# Case study: a nanobody against a DUF1488 domain-containing protein

The target is a DUF1488 domain-containing protein from unclassified Hyphomicrobiales.

Target sequence, numbered from its first residue: MPLLTDPDSAFIRTERGVAFAMREGSTRQACLVTMEALQDMRTKYHADALETSEEEVFQARRPEIEAIARAKFDRGDLSDDGMVEVRAADIS

Starting nanobody, also numbered sequentially along the chain: QVQLQESGGGTVQPGGSLKLSCSAAPEKTSRILSMGWFRQAPGQEREFVAGIMPVFGLIYYADSVKGRFTISRDNAMNAVYLQMNSVKAEDTAVYYCAASERARVSTDEDKYDYWGQGTQVTVSS

Backbone model:
Amino acid sequence: MPLLTDPDSAFIRTERGVAFAMREGSTRQACLVTMEALQDMRTKYHADALETSEEEVFQARRPEIEAIARAKFDRGDLSDDGMVEVRAADIS
Amino acid sequence: QVQLQESGGGTVQPGGSLKLSCSAAPEKTSRILSMGWFRQAPGQEREFVAGIMPVFGLIYYADSVKGRFTISRDNAMNAVYLQMNSVKAEDTAVYYCAASERARVSTDEDKYDYWGQGTQVTVSS
């Protein structure tokens, strides 16, 4: 069953990045986009607004971040603590 | 082996409060990444109440308890709590603690690896 956007849209900034969830049926799978990934996206996509916070970048780019998370989940690419991590290497 | 133990159950008047606790035995092999609460009233299926992914602080509630119940964790222990406020007659049930080795929270009881034995909560006038 594919990962879908969680209608709740909750997210939390942590020291590691922004944690959020996606839904697989009745299950919420933990996901994380790293601070480095968010910073790279800010430079790549928001170069004329570099004071934008990592949370603001996440909210602006959430569909793209979720598409990457979905692809990683579909191929079984989970971190050691069982989450789907979107890392800087994943940003094209 | 992870062992879960609930405590704090009892009788409470409608509109009152009660706090449930669940602790996991501290073992090096314990890899608990999410914990939650389910409940089962007589003649009903076991249903999801609340869940938490403690490392990240992501929290989810069943619609029937939102605004009345609060799930939390002890930073120093593999333990979670369920603060039950503004309780109603329909909250009467056996409450079960559940835990998963996966970083996920689900309303499907089959997604959980460990279960406690349950603690009775009775809301009575």
């Amino acid at each position: 069953m594919p990962l879908l956007t969680d209608p709740d849209s909750a997210f939390i900034r942590t020291e590691r990045g922004v944690a959020f969830a996606m839904r697989e049926g009745s299950t919420r799978q933990a996901c994380l986009v790293t601070m480095e990934a968010l910073q790279d996206m800010r430079t790549k996509y928001h170069a004329d607004a570099l004071e934008t916070s990592e949370e603001e970048v996440f909210q602006a780019r959430r569909p793209e971040i979720e598409a990457i998370a979905r692809a990683k989940f579909d191929r079984g690419d989970l971190s050691d603590d069982g989450m789907v991590e979107v890392r800087a290497a994943d940003i094209s | 082996q992870v062992q879960l133990q609930e405590s704090g159950g009892g009788t409470v008047q409608p509109g009152g409060s009660l706090k449930l606790s669940c602790s996991a035995a501290p073992e090096k092999t314990s890899r608990i990444l999410s914990m939650g609460w389910f409940r089962q009233a007589p003649g009903q299926e076991r249903e999801f109440v609340a869940g938490i992914m403690p490392v990240f602080g992501l929290i989810y509630y069943a619609d029937s308890v939102k605004g009345r119940f609060t799930i939390s964790r002890d930073n120093a222990m593999n333990a979670v709590y369920l603060q039950m406020n503004s309780v109603k007659a329909e909250d009467t049930a056996v409450y079960y603690c559940a835990a998963s080795e996966r970083a996920r929270v689900s309303t499907d009881e089959d997604k959980y690896d460990y279960w406690g034995q349950g603690t009775q909560v009775t809301v009575s006038s």

The structures here are computed models, and every outcome is a predicted change in binding, not one measured in a laboratory.

## Trial 1: A103G

A103G, in CDR3, is expected to make a weaker binder than the reference, here the starting design. A103 made backbone hydrogen bonds to the target's Q29 and A30; G103 kept only the one with A30. Glycine is also more flexible than alanine, which may have loosened this part of the loop. A mutation is carried forward only when its trial is predicted to beat the reference, so A103 stayed.

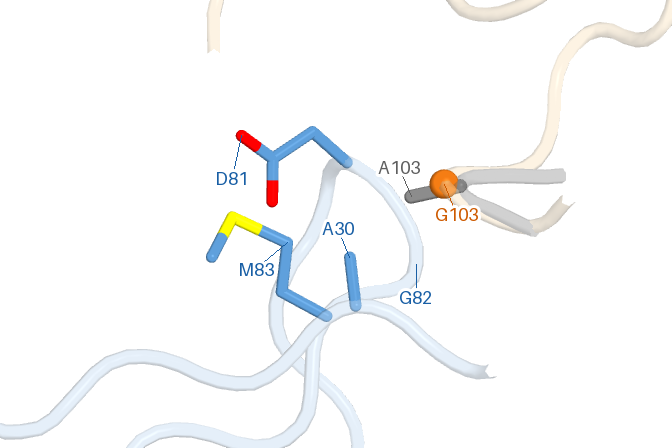
Close-up of A103G, with the old side chain in gray, the new one in orange and target residues A30, D81, G82 and M83 in blue. Dashes in these pictures mark polar contacts in a single prediction; the text goes by what most predictions agree on, which may be fewer bonds.

## Trial 2: G57E/V105H

G57E in CDR2 and V105H in CDR3 were tried together, and predicted affinity fell sharply. G57 had only grazed the target's I12, whereas V105 shared a backbone hydrogen bond with R28. The model gave no dependable placement for either new residue, so the contacts cannot explain the loss. One possibility is that the charged E57 was poorly suited to a position near apolar I12. The two mutations cannot be separated, and neither was kept.

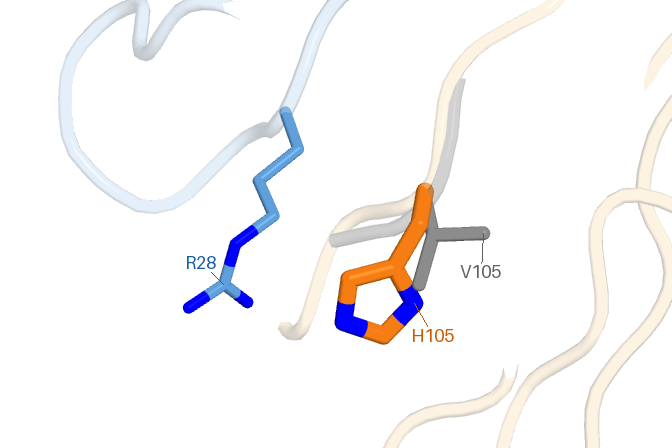
Close-up of V105H, with target residue R28 drawn.

## Trial 3: A103F

A103F put a large aromatic ring at the CDR3 position already tried as glycine, and predicted binding was about level with the reference. The backbone hydrogen bond to Q29 was lost, but the one with A30 remained and another formed with D81. The ring lay against A30, D81 and M83 of the target. Its apolar contact with M83 looks favorable, so the contacts alone do not show why no gain was predicted. The reference kept A103.

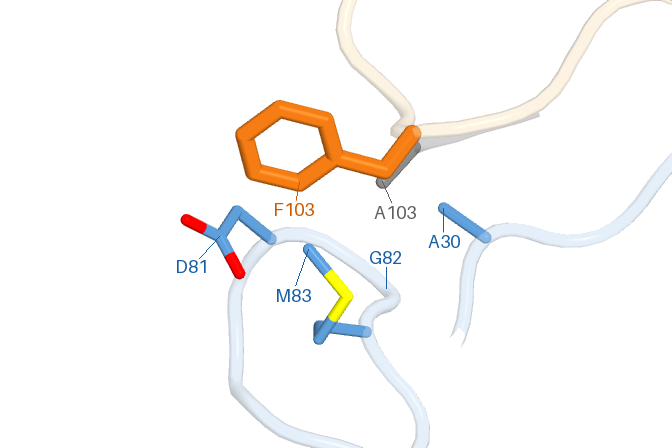
Close-up of A103F, with target residues A30, D81, G82 and M83 drawn.

## Trial 4: Y60D/R104S

With Y60D in CDR2 and R104S in CDR3, the modelled interaction was essentially unchanged in strength. Y60 had rested on the target's R28, which D60 only brushed. R104 had covered T27; S104 made light contact from T27 to A30. Elsewhere, the binder's F56 moved off M83 and onto I12, F20 and A21, while S106 lost a hydrogen bond to S26. The new apolar contacts of F56 may have offset what the smaller side chains gave up. The reference was unchanged.

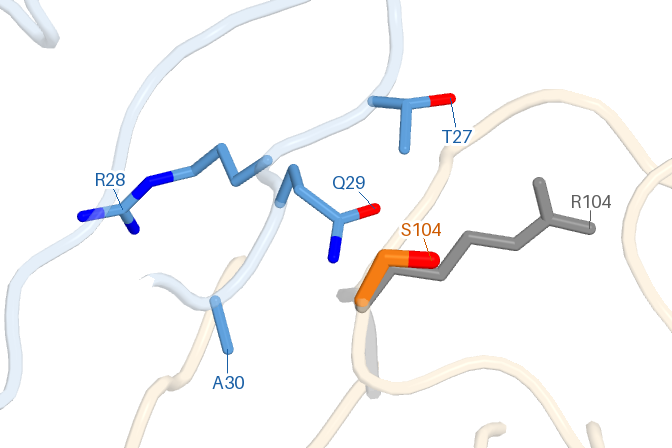
Close-up of R104S, with target residues T27, R28, Q29 and A30 drawn.

## Trial 5: Y60V/D108L/K111N

Y60V in CDR2, joined by D108L and K111N in CDR3, is predicted to bind worse than the reference. V60 still covered the target's R28, and N111, like K111, made only slight contact with T27. L108 settled on S26, which D108 had scarcely met. The binder's L58 gained A21 and R104 gained a salt bridge with E24, but S106 lost its hydrogen bonds to S26. Apolar L108 probably could not replace that polar bonding. The share of each mutation is unknown.

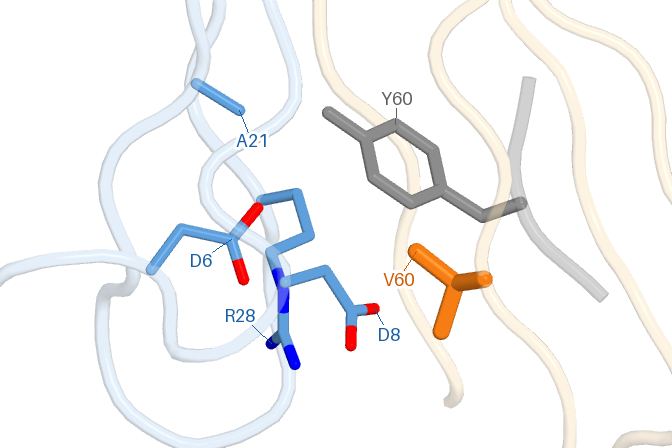
Close-up of Y60V, with target residues D6, D8, A21 and R28 drawn.

## Trial 6: L58F/Y60R

L58F and Y60R, both in CDR2, together gave a large predicted loss. In the reference, L58 sat on the target's apolar I12 and F20, and Y60 on R28. Neither replacement had a reliable modelled position. A likely problem is that R60 brought a second positive charge close to R28. That is no verdict on F58, which was not tested separately here.

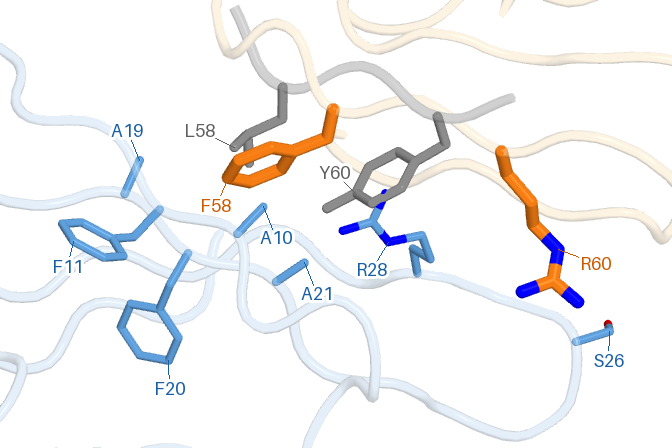
Close-up of L58F and Y60R, with target residues A10, F11, A19, F20, A21, S26 and R28 drawn.

## Trial 7: A103T/V105L

A103T and V105L, two CDR3 mutations, are expected to give a weaker binder. T103 lost both backbone hydrogen bonds, to Q29 and with A30, and only skimmed A30, D81 and G82. L105 kept the backbone bond with R28. New contacts appeared between the binder's Y60 and D8, with salt bridges from K66 to D8 and from R104 to E24, while L33 came away from D81. The missing backbone bond with A30 may have outweighed these gains, though the two mutations were not separated.

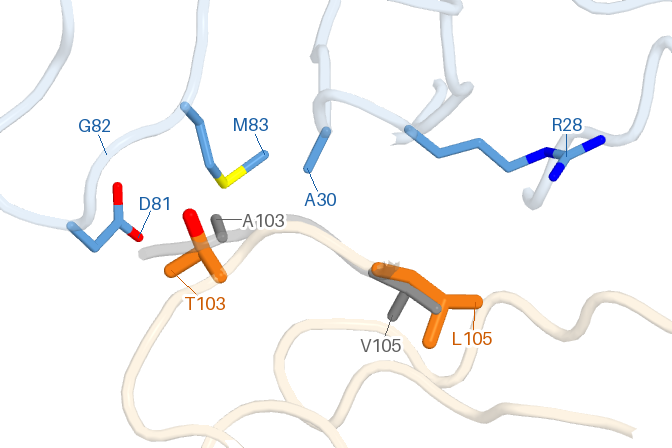
Close-up of A103T and V105L, with target residues R28, A30, D81, G82 and M83 drawn.

## Trial 8: M53I/A103F

M53I in CDR2 was paired with A103F in CDR3, and this pair is expected to be a stronger binder than the reference. M53 had lain on the target's A30, which I53 touched only lightly. F103 had backbone hydrogen bonds with A30 and D81 and placed its ring against D81 and M83; the binder's Y60 also gained A21. Apolar contact between F103 and M83 probably helped, but A103F alone had brought no clear gain. The benefit may therefore depend on I53 or on the pair. Both mutations entered the reference.

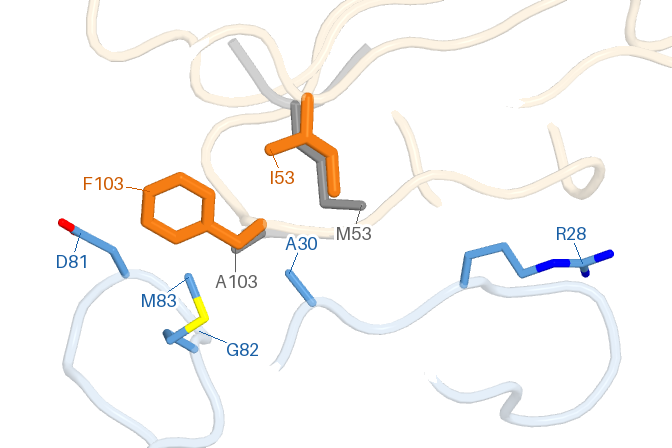
Close-up of A103F and M53I, with target residues R28, A30, D81, G82 and M83 drawn.

## Trial 9: L58I/T107I/K111Q

L58I in CDR2 was combined with T107I and K111Q in CDR3, and predicted affinity dropped a long way. I58 left the target's F20 for A21 and A30. I107 kept its backbone hydrogen bond with S26 and also lay against that residue, while Q111 lost even the slight contact K111 had with T27. F103 gained A30, and R104 gained bonds to E24 and Q29, but S106 lost its hydrogen bonds to S26 and Y60 left A21. Apolar I107 was probably a poor partner for polar S26. The three effects remain entangled.

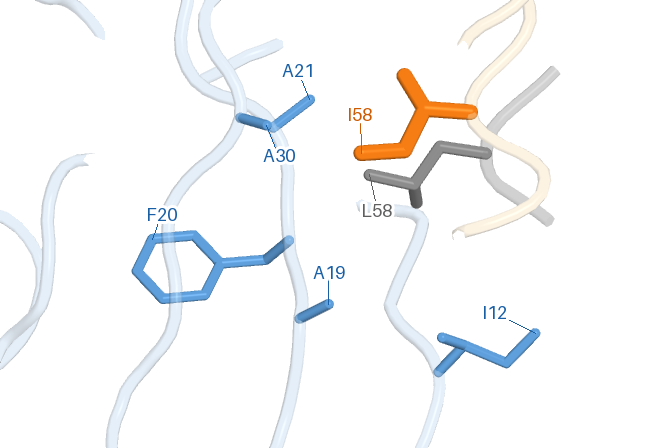
Close-up of L58I, with target residues I12, A19, F20, A21 and A30 drawn.

## Trial 10: F56S

F56S, a single CDR2 mutation, brought a large predicted loss. F56 had covered T14, A19 and M83 of the target; S56 made only faint contact with I12, T14 and A19. The binder's L58 picked up I12 and A19, while Y60 lost A21. The likely reason is that a small, polar serine cannot replace the apolar surface of a phenyl ring. F56 stayed.

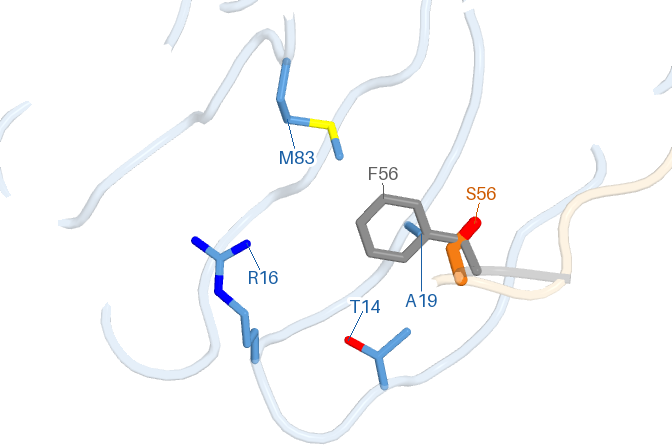
Close-up of F56S, with target residues T14, R16, A19 and M83 drawn.

## Trial 11: F103I/V105I/S106P

F103I, V105I and S106P changed three CDR3 positions at once, and the modelled interaction became much weaker. In the reference, F103 and V105 made backbone hydrogen bonds with the target's A30, D81 and R28, and S106 bonded to S26 and T27. None of the three new residues could be placed with confidence. Proline restricts the backbone, which may have disturbed this hydrogen-bonded loop, but the trial does not show which mutation mattered most.

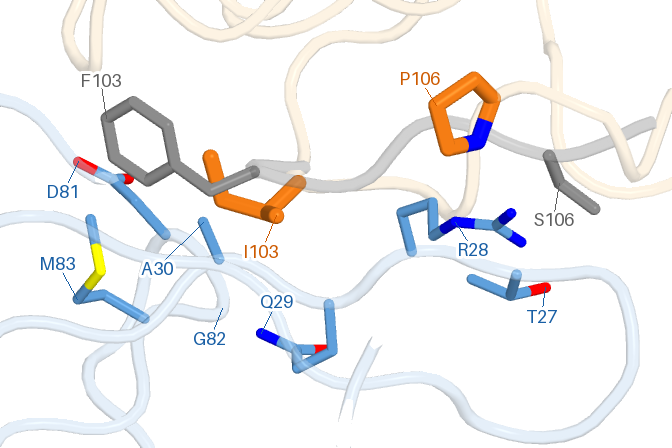
Close-up of F103I and S106P, with the variant laid onto the earlier design's pose and target residues T27, R28, Q29, A30, D81, G82 and M83 drawn.

## Trial 12: S106P

S106P on its own is predicted to bind far worse than the reference. S106 used its side chain to hydrogen-bond with S26 and T27 of the target, and it also rested on T27. P106 had no trustworthy modelled position, but proline has no hydroxyl with which to make those bonds. This one mutation was thus enough for a large predicted loss, although that does not clear F103I or V105I.

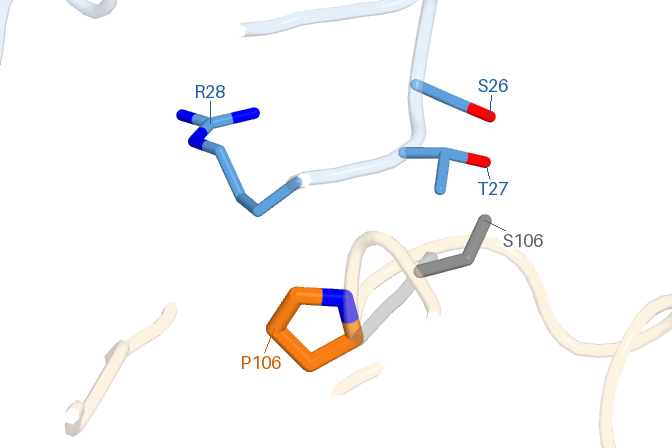
Close-up of S106P, with the variant laid onto the earlier design's pose and target residues S26, T27 and R28 drawn.

## Trial 13: R104D

R104D reversed the charge at a CDR3 position, and a steep fall in affinity was predicted. R104 had lain over the target's T27, and in some earlier variants it had reached E24 as well. The model was unsure where D104 would go. Repulsion between D104 and the negative E24 is a plausible cause, and it fits the tolerance of neutral S104 in the earlier paired trial.

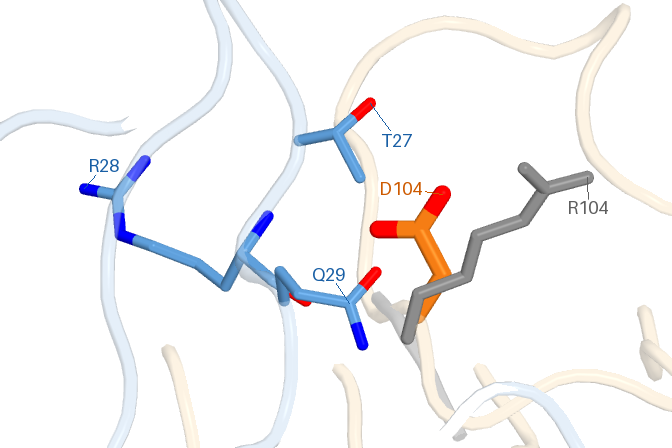
Close-up of R104D, with the variant laid onto the earlier design's pose and target residues T27, R28 and Q29 drawn.

## Trial 14: L33R

L33R, in CDR1, produced a predicted gain over the reference. L33 had rested on the target's D81; R33 stayed there and added a salt bridge. F103 also gained a backbone hydrogen bond to Q29, while Y60 lost A21. Pairing a positive side chain with negative D81, where leucine offered no charge, is the likeliest reason. R33 joined I53 and F103 in the reference.

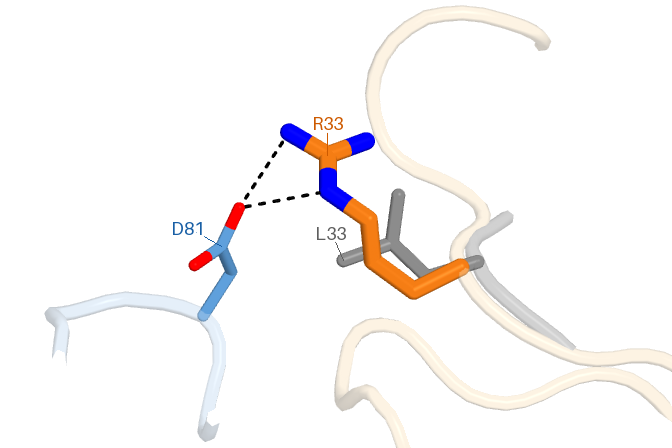
Close-up of L33R, with target residue D81 drawn.

## Trial 15: R104Y

R104Y replaced the CDR3 arginine with a neutral aromatic residue, and predicted affinity held steady. Y104 covered the target's T27 much as R104 had, and the neighboring R102 came to rest on D81. Contact with T27 apparently does not require a positive charge. With no clear advantage, the mutation was not adopted.

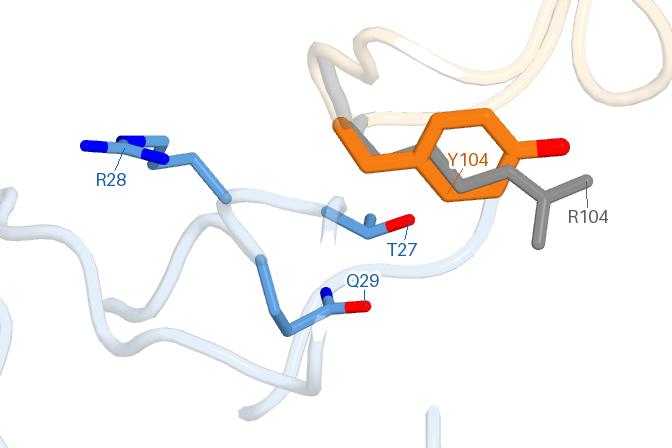
Close-up of R104Y, with target residues T27, R28 and Q29 drawn.

## Trial 16: K111L

K111L, late in CDR3, is expected to be a weaker binder. Both K111 and L111 made only marginal contact with the target's T27. The binder's T107 gained a hydrogen bond to S26, while F103 lost its backbone bond to Q29. These small shifts do not fully explain the result; exchanging a charged side chain for an apolar one beside polar T27 may have contributed.

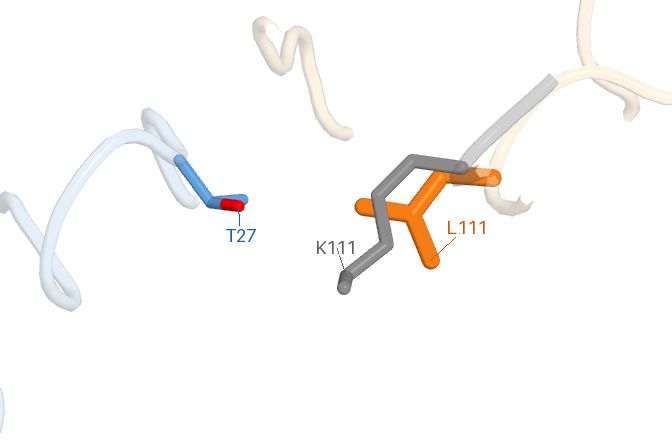
Close-up of K111L, with target residue T27 drawn.

## Trial 17: F103S/T107E

F103S and T107E, both in CDR3, led to a predicted loss. S103 kept the backbone hydrogen bonds to Q29, A30 and D81, added one with G82, and bonded to the backbone of D81 through its side chain. E107 kept its backbone bond with S26 and lay against it. F56 gained A30, and R102 gained Q29 and G82, but R33 lost its salt bridge with D81 and S106 one bond to S26. Serine probably could not match the ring's apolar contact with M83, though T107E was not tested apart.

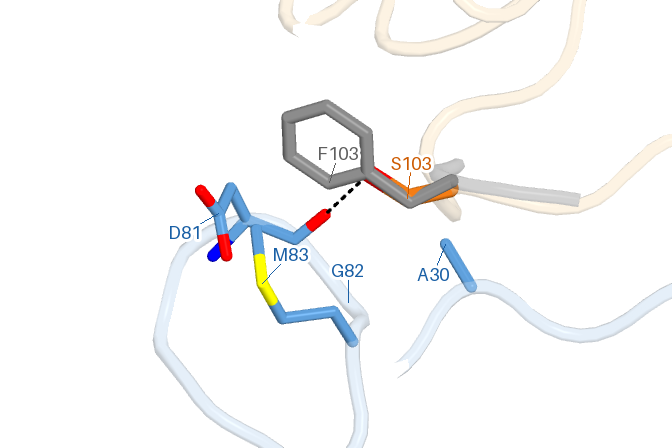
Close-up of F103S, with target residues A30, D81, G82 and M83 drawn.

## Trial 18: L58F/R102K/T107E

L58F in CDR2 was joined by R102K and T107E in CDR3, and the modelled interaction grew stronger than the reference. L58 had sat on I12 and F20 of the target; F58 reached A10, F11, I12, A19, F20 and A21. K102 hydrogen-bonded to the backbone of D80 and rested on D81 and G82, which R102 had only skirted. E107 kept the backbone bond with S26 and lay against it. F56 gained I12 and A30, and F103 gained A30, while S106 lost its bonds to S26. The broader apolar contact of F58 is a likely contributor, but the three mutations were not separated. All three were carried forward.

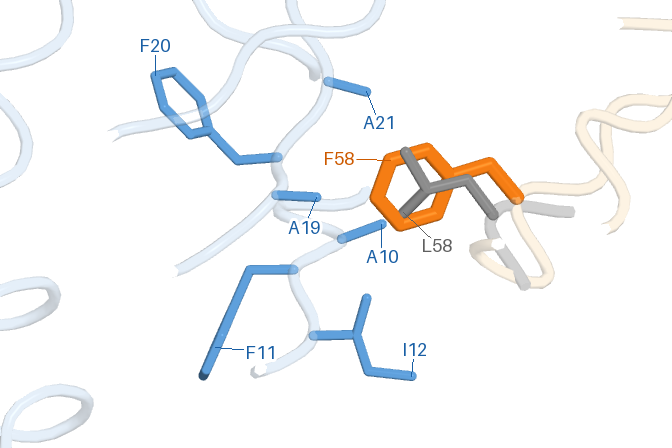
Close-up of L58F, with target residues A10, F11, I12, A19, F20 and A21 drawn.

## The final design

The last reference was the best design overall. It carries L33R, M53I, L58F, R102K, A103F and T107E, and is expected to be a far stronger binder than the starting nanobody.

Final nanobody sequence: QVQLQESGGGTVQPGGSLKLSCSAAPEKTSRIRSMGWFRQAPGQEREFVAGIIPVFGFIYYADSVKGRFTISRDNAMNAVYLQMNSVKAEDTAVYYCAASEKFRVSEDEDKYDYWGQGTQVTVSS

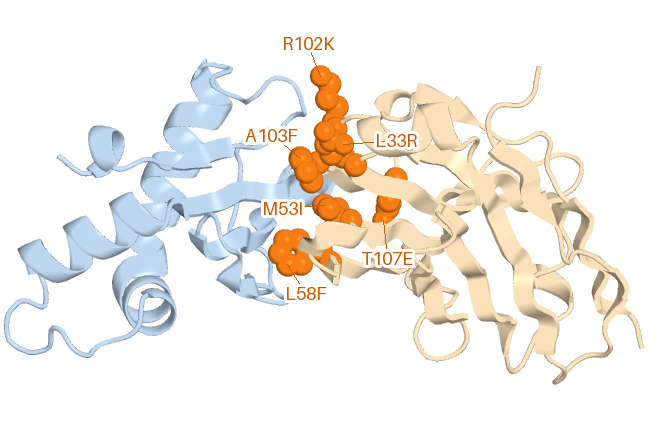
The whole final complex, with the target in pale blue, the binder in pale orange and the side chains that differ from the start as orange spheres.

## What this target wants from a binder

The predictions favor apolar, aromatic side chains in CDR2 facing the target's I12, A19, F20 and A21. Phenylalanine at 56 has the firmest support, since serine alone was costly. Phenylalanine at 58 is promising but less certain: it appeared in one much weaker combination and one stronger one. At 60, tyrosine remains the safe choice over R28, and arginine is best avoided, although it was tried only alongside L58F.

A positive side chain at 33 suits D81, and this gain came from a single mutation. Lysine at 102 may help near D80 and D81, but it was never isolated.

In CDR3, the predictions favor keeping the backbone hydrogen bonds with S26, R28 and A30. Phenylalanine at 103 adds apolar contact near M83, though its benefit appeared only together with M53I; glycine was unfavorable there. Valine at 105 is best left alone, since every replacement came in a weaker combination. Position 106 needs serine rather than proline. Position 104 accepts arginine or tyrosine, but not aspartate. At 107, glutamate is compatible with the best design, though its own effect is unknown, and isoleucine is doubtful. Lysine at 111 is preferred over leucine, for reasons the contacts leave largely open.